Designing a nanobody against phosphoribosyl-ATP pyrophosphohydrolase

Target, a bacterial phosphoribosyl-ATP pyrophosphohydrolase: MSRSLSEISELVARVSDIYAERNDIARDDDWYILKLQEELGELTAEHLKASGRGRLKGATQSIVQQAKEDEAADVLAMLLLFARQNGIDLDAALERKWFSHLPG

Starting nanobody, numbered sequentially along its chain: EVQLVESGGGLVQPGRSLTLSCAASGFTSSDDIDGWYRQAPGKQRELVAAIGKFNTLYADSVKGRFTISRDNAKNSIYLQMNSLRPEDTALYYCARFDEISRFDPLKVWGQGTQVTVSS

All structures and binding outcomes here are computational predictions, and none comes from an assay.

1. If the starting design acquires A50F+I100Y+K107R, which way does binding move? Prediction: downward, most likely. Originally, binder A50 rests against target L34, I100 grazes target N23, and K107 forms a salt bridge with target D28. The variant cannot be placed reliably on the target, so the cause is uncertain. Arginine keeps the positive charge, which makes the added bulk of the rings a plausible suspect.

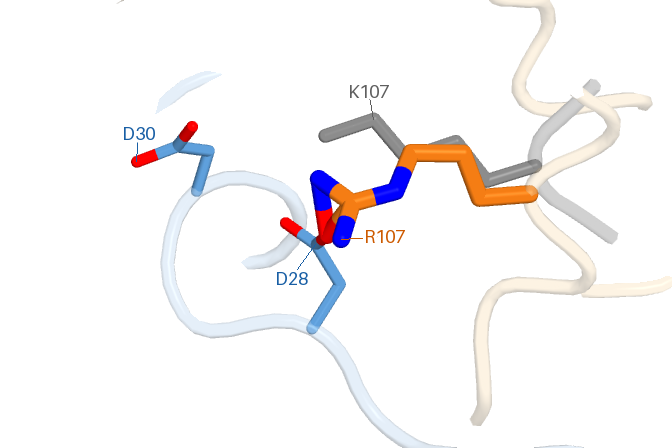
Binder K107R near target D28 and D30, with the old side chain gray, the new one orange and target residues blue. Dashes in these pictures mark polar contacts in a single prediction; the discussion ignores those that don't recur across predictions.

2. Suppose F97W+L106M is present. Does the nanobody become a poorer binder? Prediction: no, a better one, and both changes carry forward. In CDR3, the binder's third binding loop, F97 lies against target D28, W31 and L34. Tryptophan keeps the W31 and L34 packing and adds a hydrogen bond to D28, plausibly through the ring NH that phenylalanine lacks. Binder position 106 only brushes target I25 either way, though neither change is tested alone.

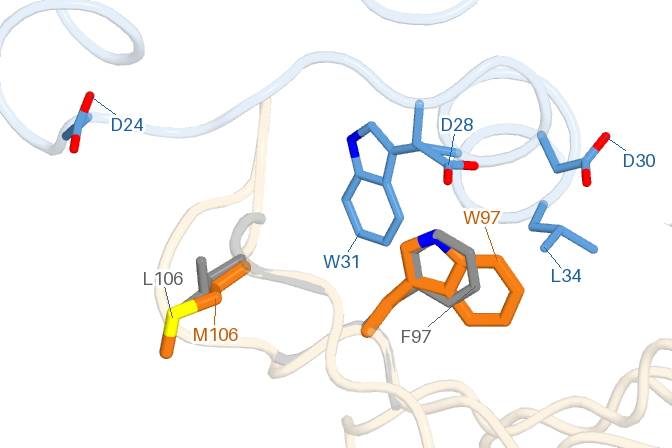
Binder F97W+L106M near target D28, D30, W31 and L34.

3. Does I33Y+S101Y strengthen or weaken binding? Prediction: it weakens it greatly. Binder I33, in CDR1, nestles among target W31, L34 and E38, while S101 in CDR3 meets target Y19. Tyrosine may be too large for either site, but there is no dependable model of the complex to confirm this.

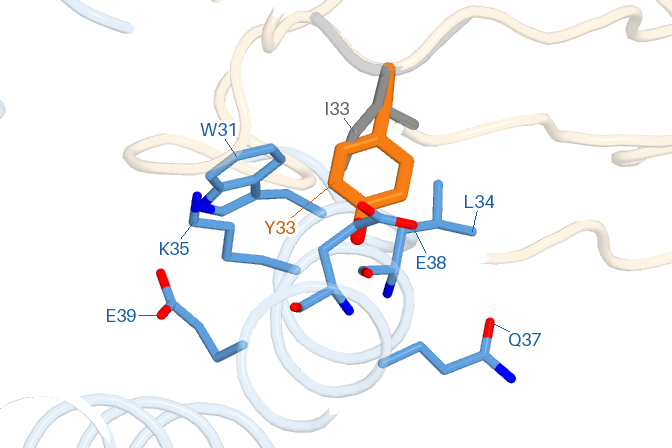
Binder I33Y laid onto the earlier design's pose, near target W31, L34, K35 and E38.

4. If the best design so far acquires N55G+R102N+P105A, where does binding go? Prediction: upward, most likely, and these changes are kept. In CDR2, binder G55 gives up asparagine's hydrogen bonds to target Q37 and E38 but keeps the backbone bond to E38. Binder N102 loses arginine's salt bridge to target D74, while A105 rests on target W31 as proline does. Nearby, binder E99 gains packing on target W31 and binder I100 on target N23 and I25, although D104 loses its packing on target R27. Removing the rigid proline and long arginine may let CDR3 settle differently.

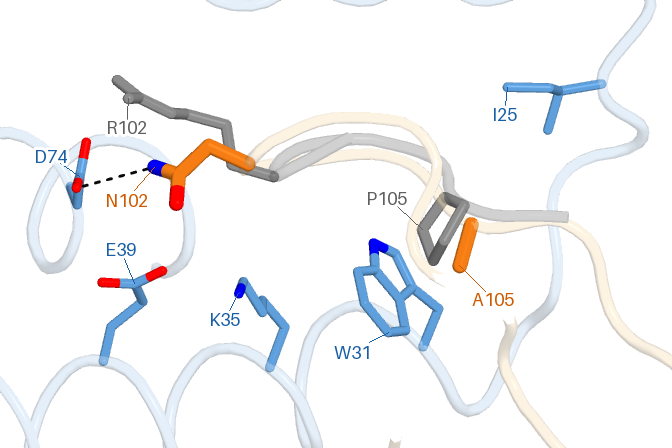
Binder R102N+P105A near target W31, K35, E39 and D74.

5. Suppose T56I+L57I is added. Is the result a poorer binder? Prediction: yes, a poorer one. In CDR2, position 56 loses its faint touch on target Q37, and position 57 shifts from target L34 to Q37. Binder F54 also gains Q37 but loses target G41, E42 and its backbone bond to E38. Isoleucine's branching close to the backbone may displace the loop.

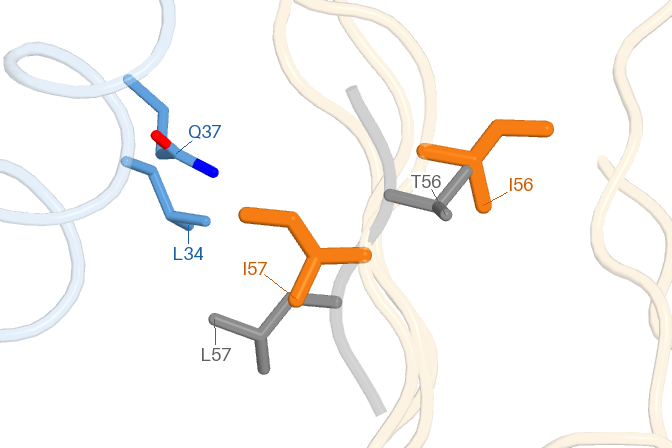
Binder T56I+L57I near target L34 and Q37.

6. Is I33F+F103M expected to strengthen or weaken binding? Prediction: to weaken it sharply. Binder F103, in CDR3, occupies a largely hydrophobic pocket formed by target V15, S16, Y19, M78 and L81. Flexible methionine may fill it less well, and a ring at binder position 33 may crowd the target helix. No convincing bound structure emerges to separate these possibilities.

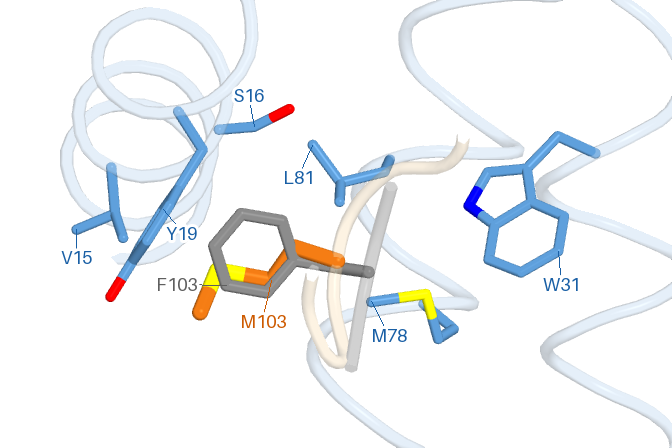
Binder F103M near target V15, Y19, M78 and L81.

7. If the best design so far takes on G52T+E99S+N102R, which way does binding move? Prediction: most likely downward. Binder R102 forms salt bridges with target E39, E71 and D74, but S99 loses glutamate's bridge to target K35 and its packing on W31. Binder position 52 now skims target L34 instead of E38, and binder K53 and F54 lose their backbone bonds to E38. The new charge pairs apparently do not repay these losses.

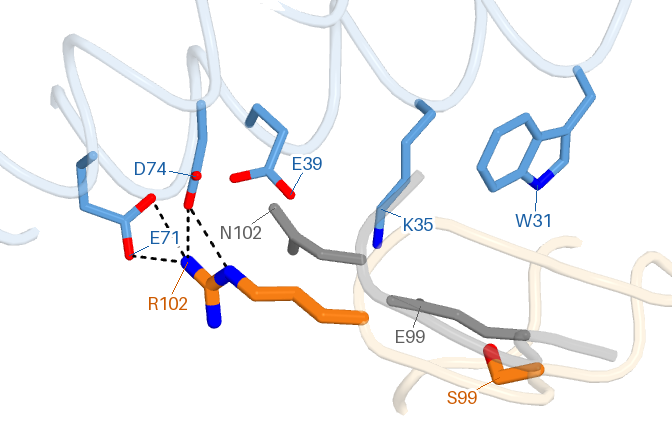
Binder E99S+N102R near target K35, E39, E71 and D74.

8. Suppose N102Q+A105L is present. Does the nanobody bind more poorly? Prediction: yes, much more poorly. Binder N102 lightly touches target W31, K35, D74 and M78, and A105 sits against target W31. Both replacements are longer and could crowd that tryptophan, though the variant's placement is too uncertain to tell.

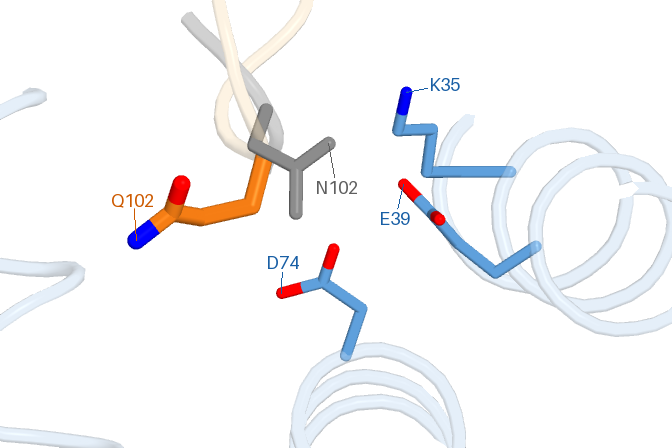
Binder N102Q near target K35, E39 and D74.

9. Does K53R+N102H+D104P strengthen or weaken binding? Prediction: it weakens it severely. Beforehand, binder K53 bonds to target E38 through its backbone, N102 makes only light contacts, and D104 forms a salt bridge with target R27. Proline removes that charge and may distort CDR3, but no trustworthy complex is available to check.

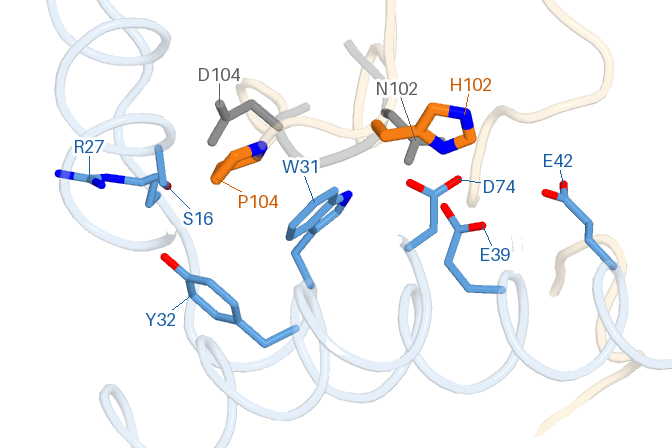
Binder N102H+D104P near target R27, W31, E39 and D74.

10. If G52H+D104L enters the best design so far, where does binding go? Prediction: probably nowhere, and the changes are not kept. Binder H52 gains a hydrogen bond to target Q37 and packs against Q37 and E38. Binder L104 trades the bridge to target R27 for packing on Y19 and A20, keeping I25. Meanwhile, binder I33 loses its packing on target E38, and binder K53 and F54 their backbone bonds to it, so gains and losses may cancel.

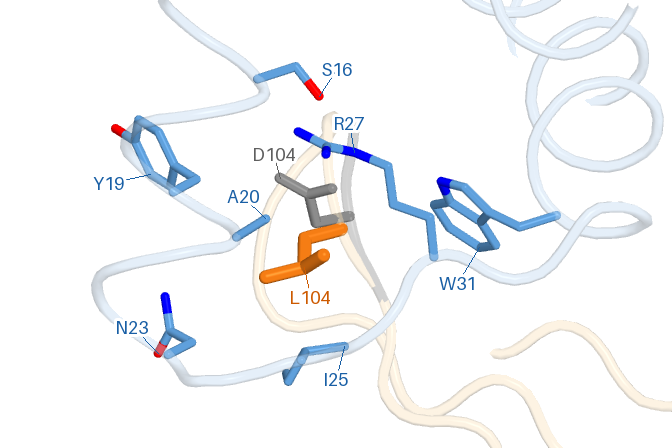
Binder D104L near target Y19, A20, I25 and R27.

11. Suppose the design carries W97F+F103M. Is it a poorer binder? Prediction: yes, a far poorer one. Binder F97 still packs but loses the hydrogen bond to target D28. Binder M103 keeps its backbone bond to target W31, yet its pocket packing shrinks to V15 alone. Binder K53 and F54 also lose their bonds to target E38, and new packing elsewhere seems not to compensate.

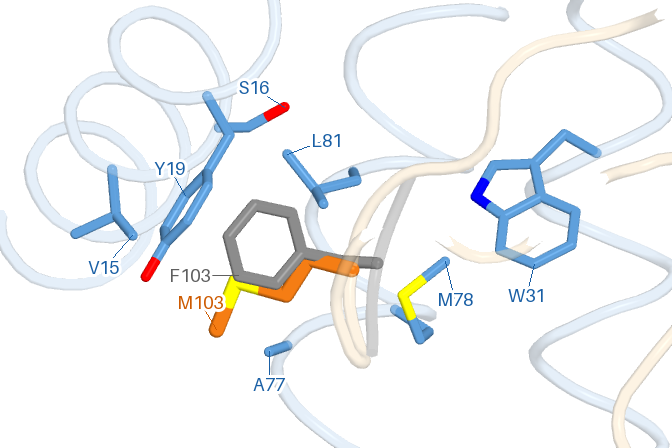
Binder F103M near target V15, Y19, W31, M78 and L81.

12. Is I33F+F103W likely to strengthen or weaken binding? Prediction: to weaken it greatly. The local contacts do not explain this, since binder W103 keeps phenylalanine's partners and F33 adds target K35. The trouble may lie at target E38, which loses the backbone bonds from binder K53 and F54 and now sits near the like charge of binder E99.

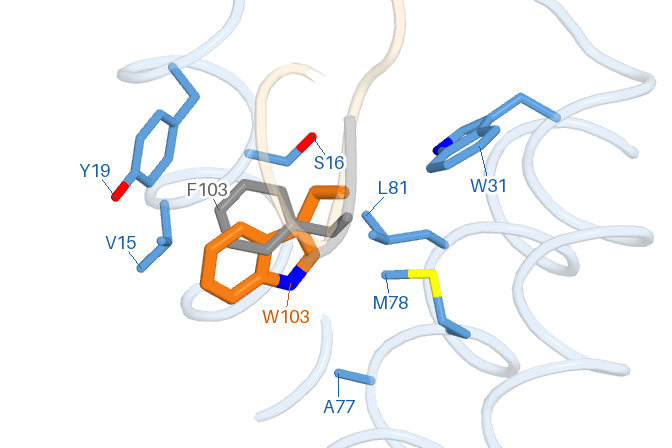
Binder F103W near target V15, Y19, M78 and L81.

13. If the best design so far acquires A50V+T56S+F103N, which way does binding move? Prediction: steeply downward, most likely. Before the changes, binder A50 meets target L34, T56 grazes target Q37, and F103 fills the hydrophobic pocket. Small, polar asparagine seems ill suited to that pocket, although the variant gives no reliable structure to inspect.

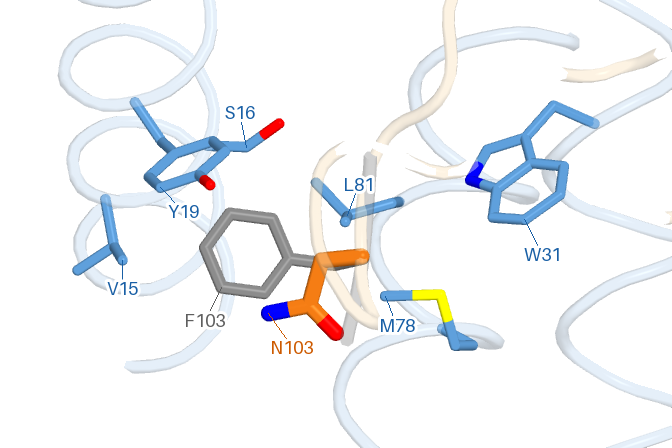
Binder F103N near target V15, Y19, M78 and L81.

14. Suppose G52Y+F54G+S101R is present. Does binding suffer? Prediction: yes, heavily. The changes remove the binder ring that covers target E38, G41 and E42, add a ring at a glycine beside E38, and lengthen the side chain facing target Y19. Lost packing and crowding are both plausible, but the bound arrangement is unresolved.

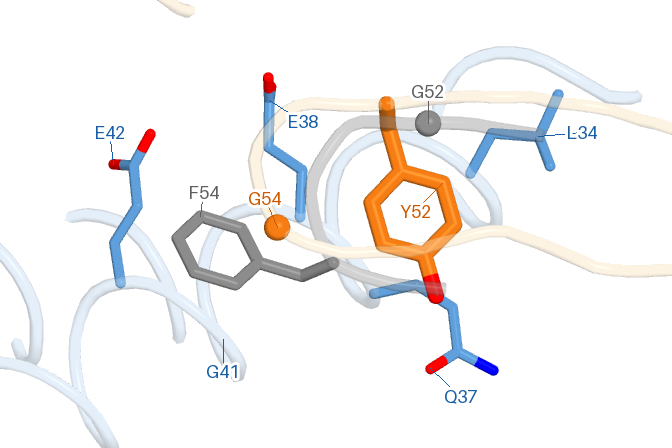
Binder G52Y+F54G near target Q37, E38, G41 and E42.

15. Does W97F+D104L+A105P strengthen or weaken binding? Prediction: it weakens it greatly. The binder loses the side chains that bond to target D28 and R27, and regains proline beside target W31. Since L104 is tolerated alongside H52 in design 10, suspicion falls on the two reversions, though no credible complex is there to confirm it.

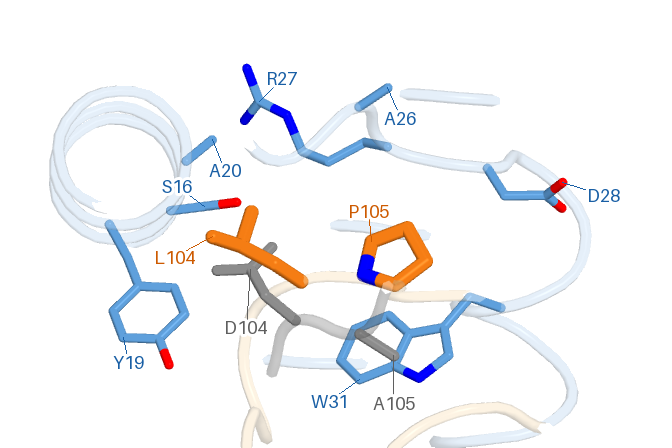
Binder D104L+A105P near target Y19, A20, R27 and W31.

16. If the best design so far acquires F54Y+S101K+D104V, where does binding go? Prediction: upward, most likely, and the changes carry forward. Binder Y54 keeps phenylalanine's contacts and adds a hydrogen bond to target E42, a natural partner for its hydroxyl. Binder K101 stays on target Y19, while V104 exchanges the bridge to target R27 for packing on S16, Y19 and A20, alongside I25. This mostly nonpolar patch plausibly suits valine. Binder N102 gains a bond to target K35, and F103 switches its backbone bond from target W31 to S16.

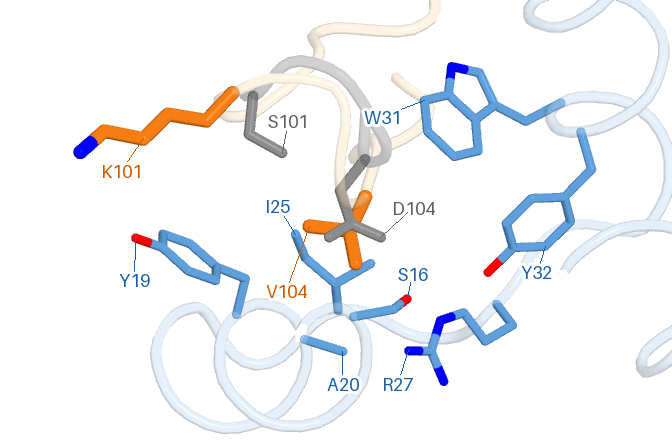
Binder S101K+D104V near target S16, Y19, A20, I25 and R27.

17. Suppose F103P+M106P is added. Is the nanobody a poorer binder? Prediction: yes, by a wide margin. At this stage, binder F103 lies against target V15 and Y19 and bonds to S16 through its backbone, while M106 rests on target I25. Prolines have less reach, lack a backbone NH and may bend CDR3 out of shape. The variant's own contacts cannot be established.

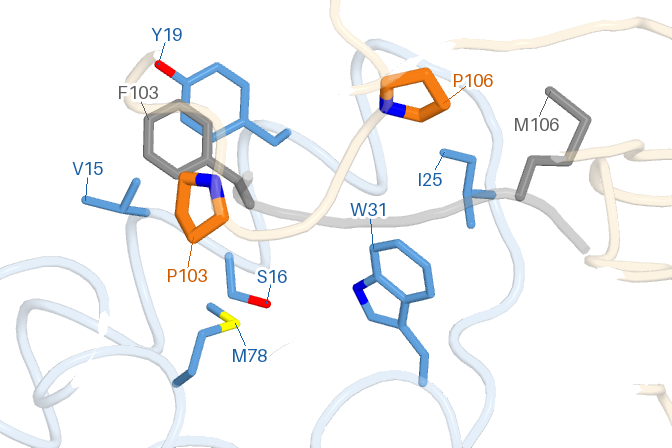
Binder F103P+M106P near target V15, S16, Y19 and I25.

18. Is D34M+I100F expected to strengthen or weaken binding? Prediction: to strengthen it, and both changes are kept. Binder F100 retains target N23 and I25 but not Y19, and V104 loses target S16. Binder position 34, in CDR1, makes no lasting target contact before or after. Binder D31 is no longer close to target E42, which may ease repulsion, but the contacts offer no clear explanation.

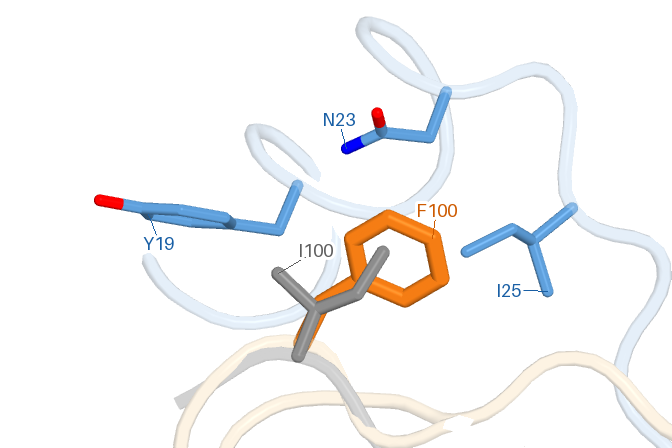
Binder I100F near target Y19, N23 and I25.

Design 18 is the best overall, carrying D34M+F54Y+N55G+F97W+I100F+S101K+R102N+D104V+P105A+L106M. It is predicted to bind far better than the starting design, with moderate confidence in the modelled interface.

Final sequence: EVQLVESGGGLVQPGRSLTLSCAASGFTSSDDIMGWYRQAPGKQRELVAAIGKYGTLYADSVKGRFTISRDNAKNSIYLQMNSLRPEDTALYYCARWDEFKNFVAMKVWGQGTQVTVSS

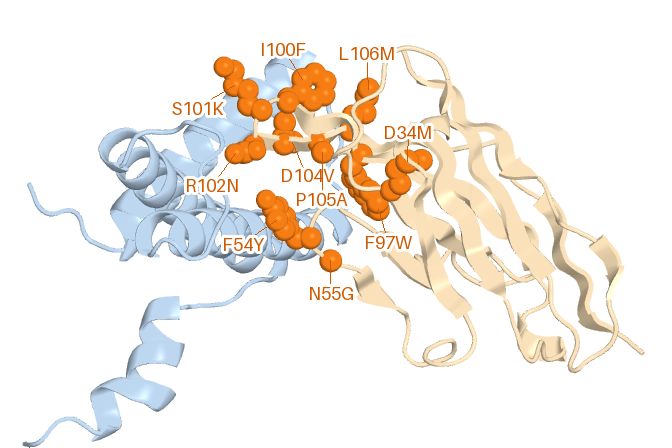
The whole final complex, with the target pale blue, the binder pale orange and side chains that differ from the start as orange spheres.

What does this target want from a binder? The predictions favor a CDR3 that lays hydrophobic side chains on the target: F103 against V15 and Y19, V104 against Y19, A20 and I25, and F100 against N23 and I25. Beside target W31, they favor a small binder A105 and a tryptophan at 97 that also bonds to target D28. Polar contacts complete the loop, with binder E99 pairing with target K35, binder K107 with target D28, and binder N102 bonding to target K35, E39 and D74. In CDR2, they favor backbone bonds from binder positions 53 to 55 to target E38, with a tyrosine at 54 reaching target E42.

The predictions disfavor designs that replace binder F103, put a ring at 33, enlarge 50 or 105, or introduce proline at 103 to 106. Extra salt bridges are no guarantee of a predicted gain, and no design that loses backbone bonds to target E38 comes out ahead. Because every change is tested alongside others, these preferences describe combinations, and the share of any single residue remains an inference.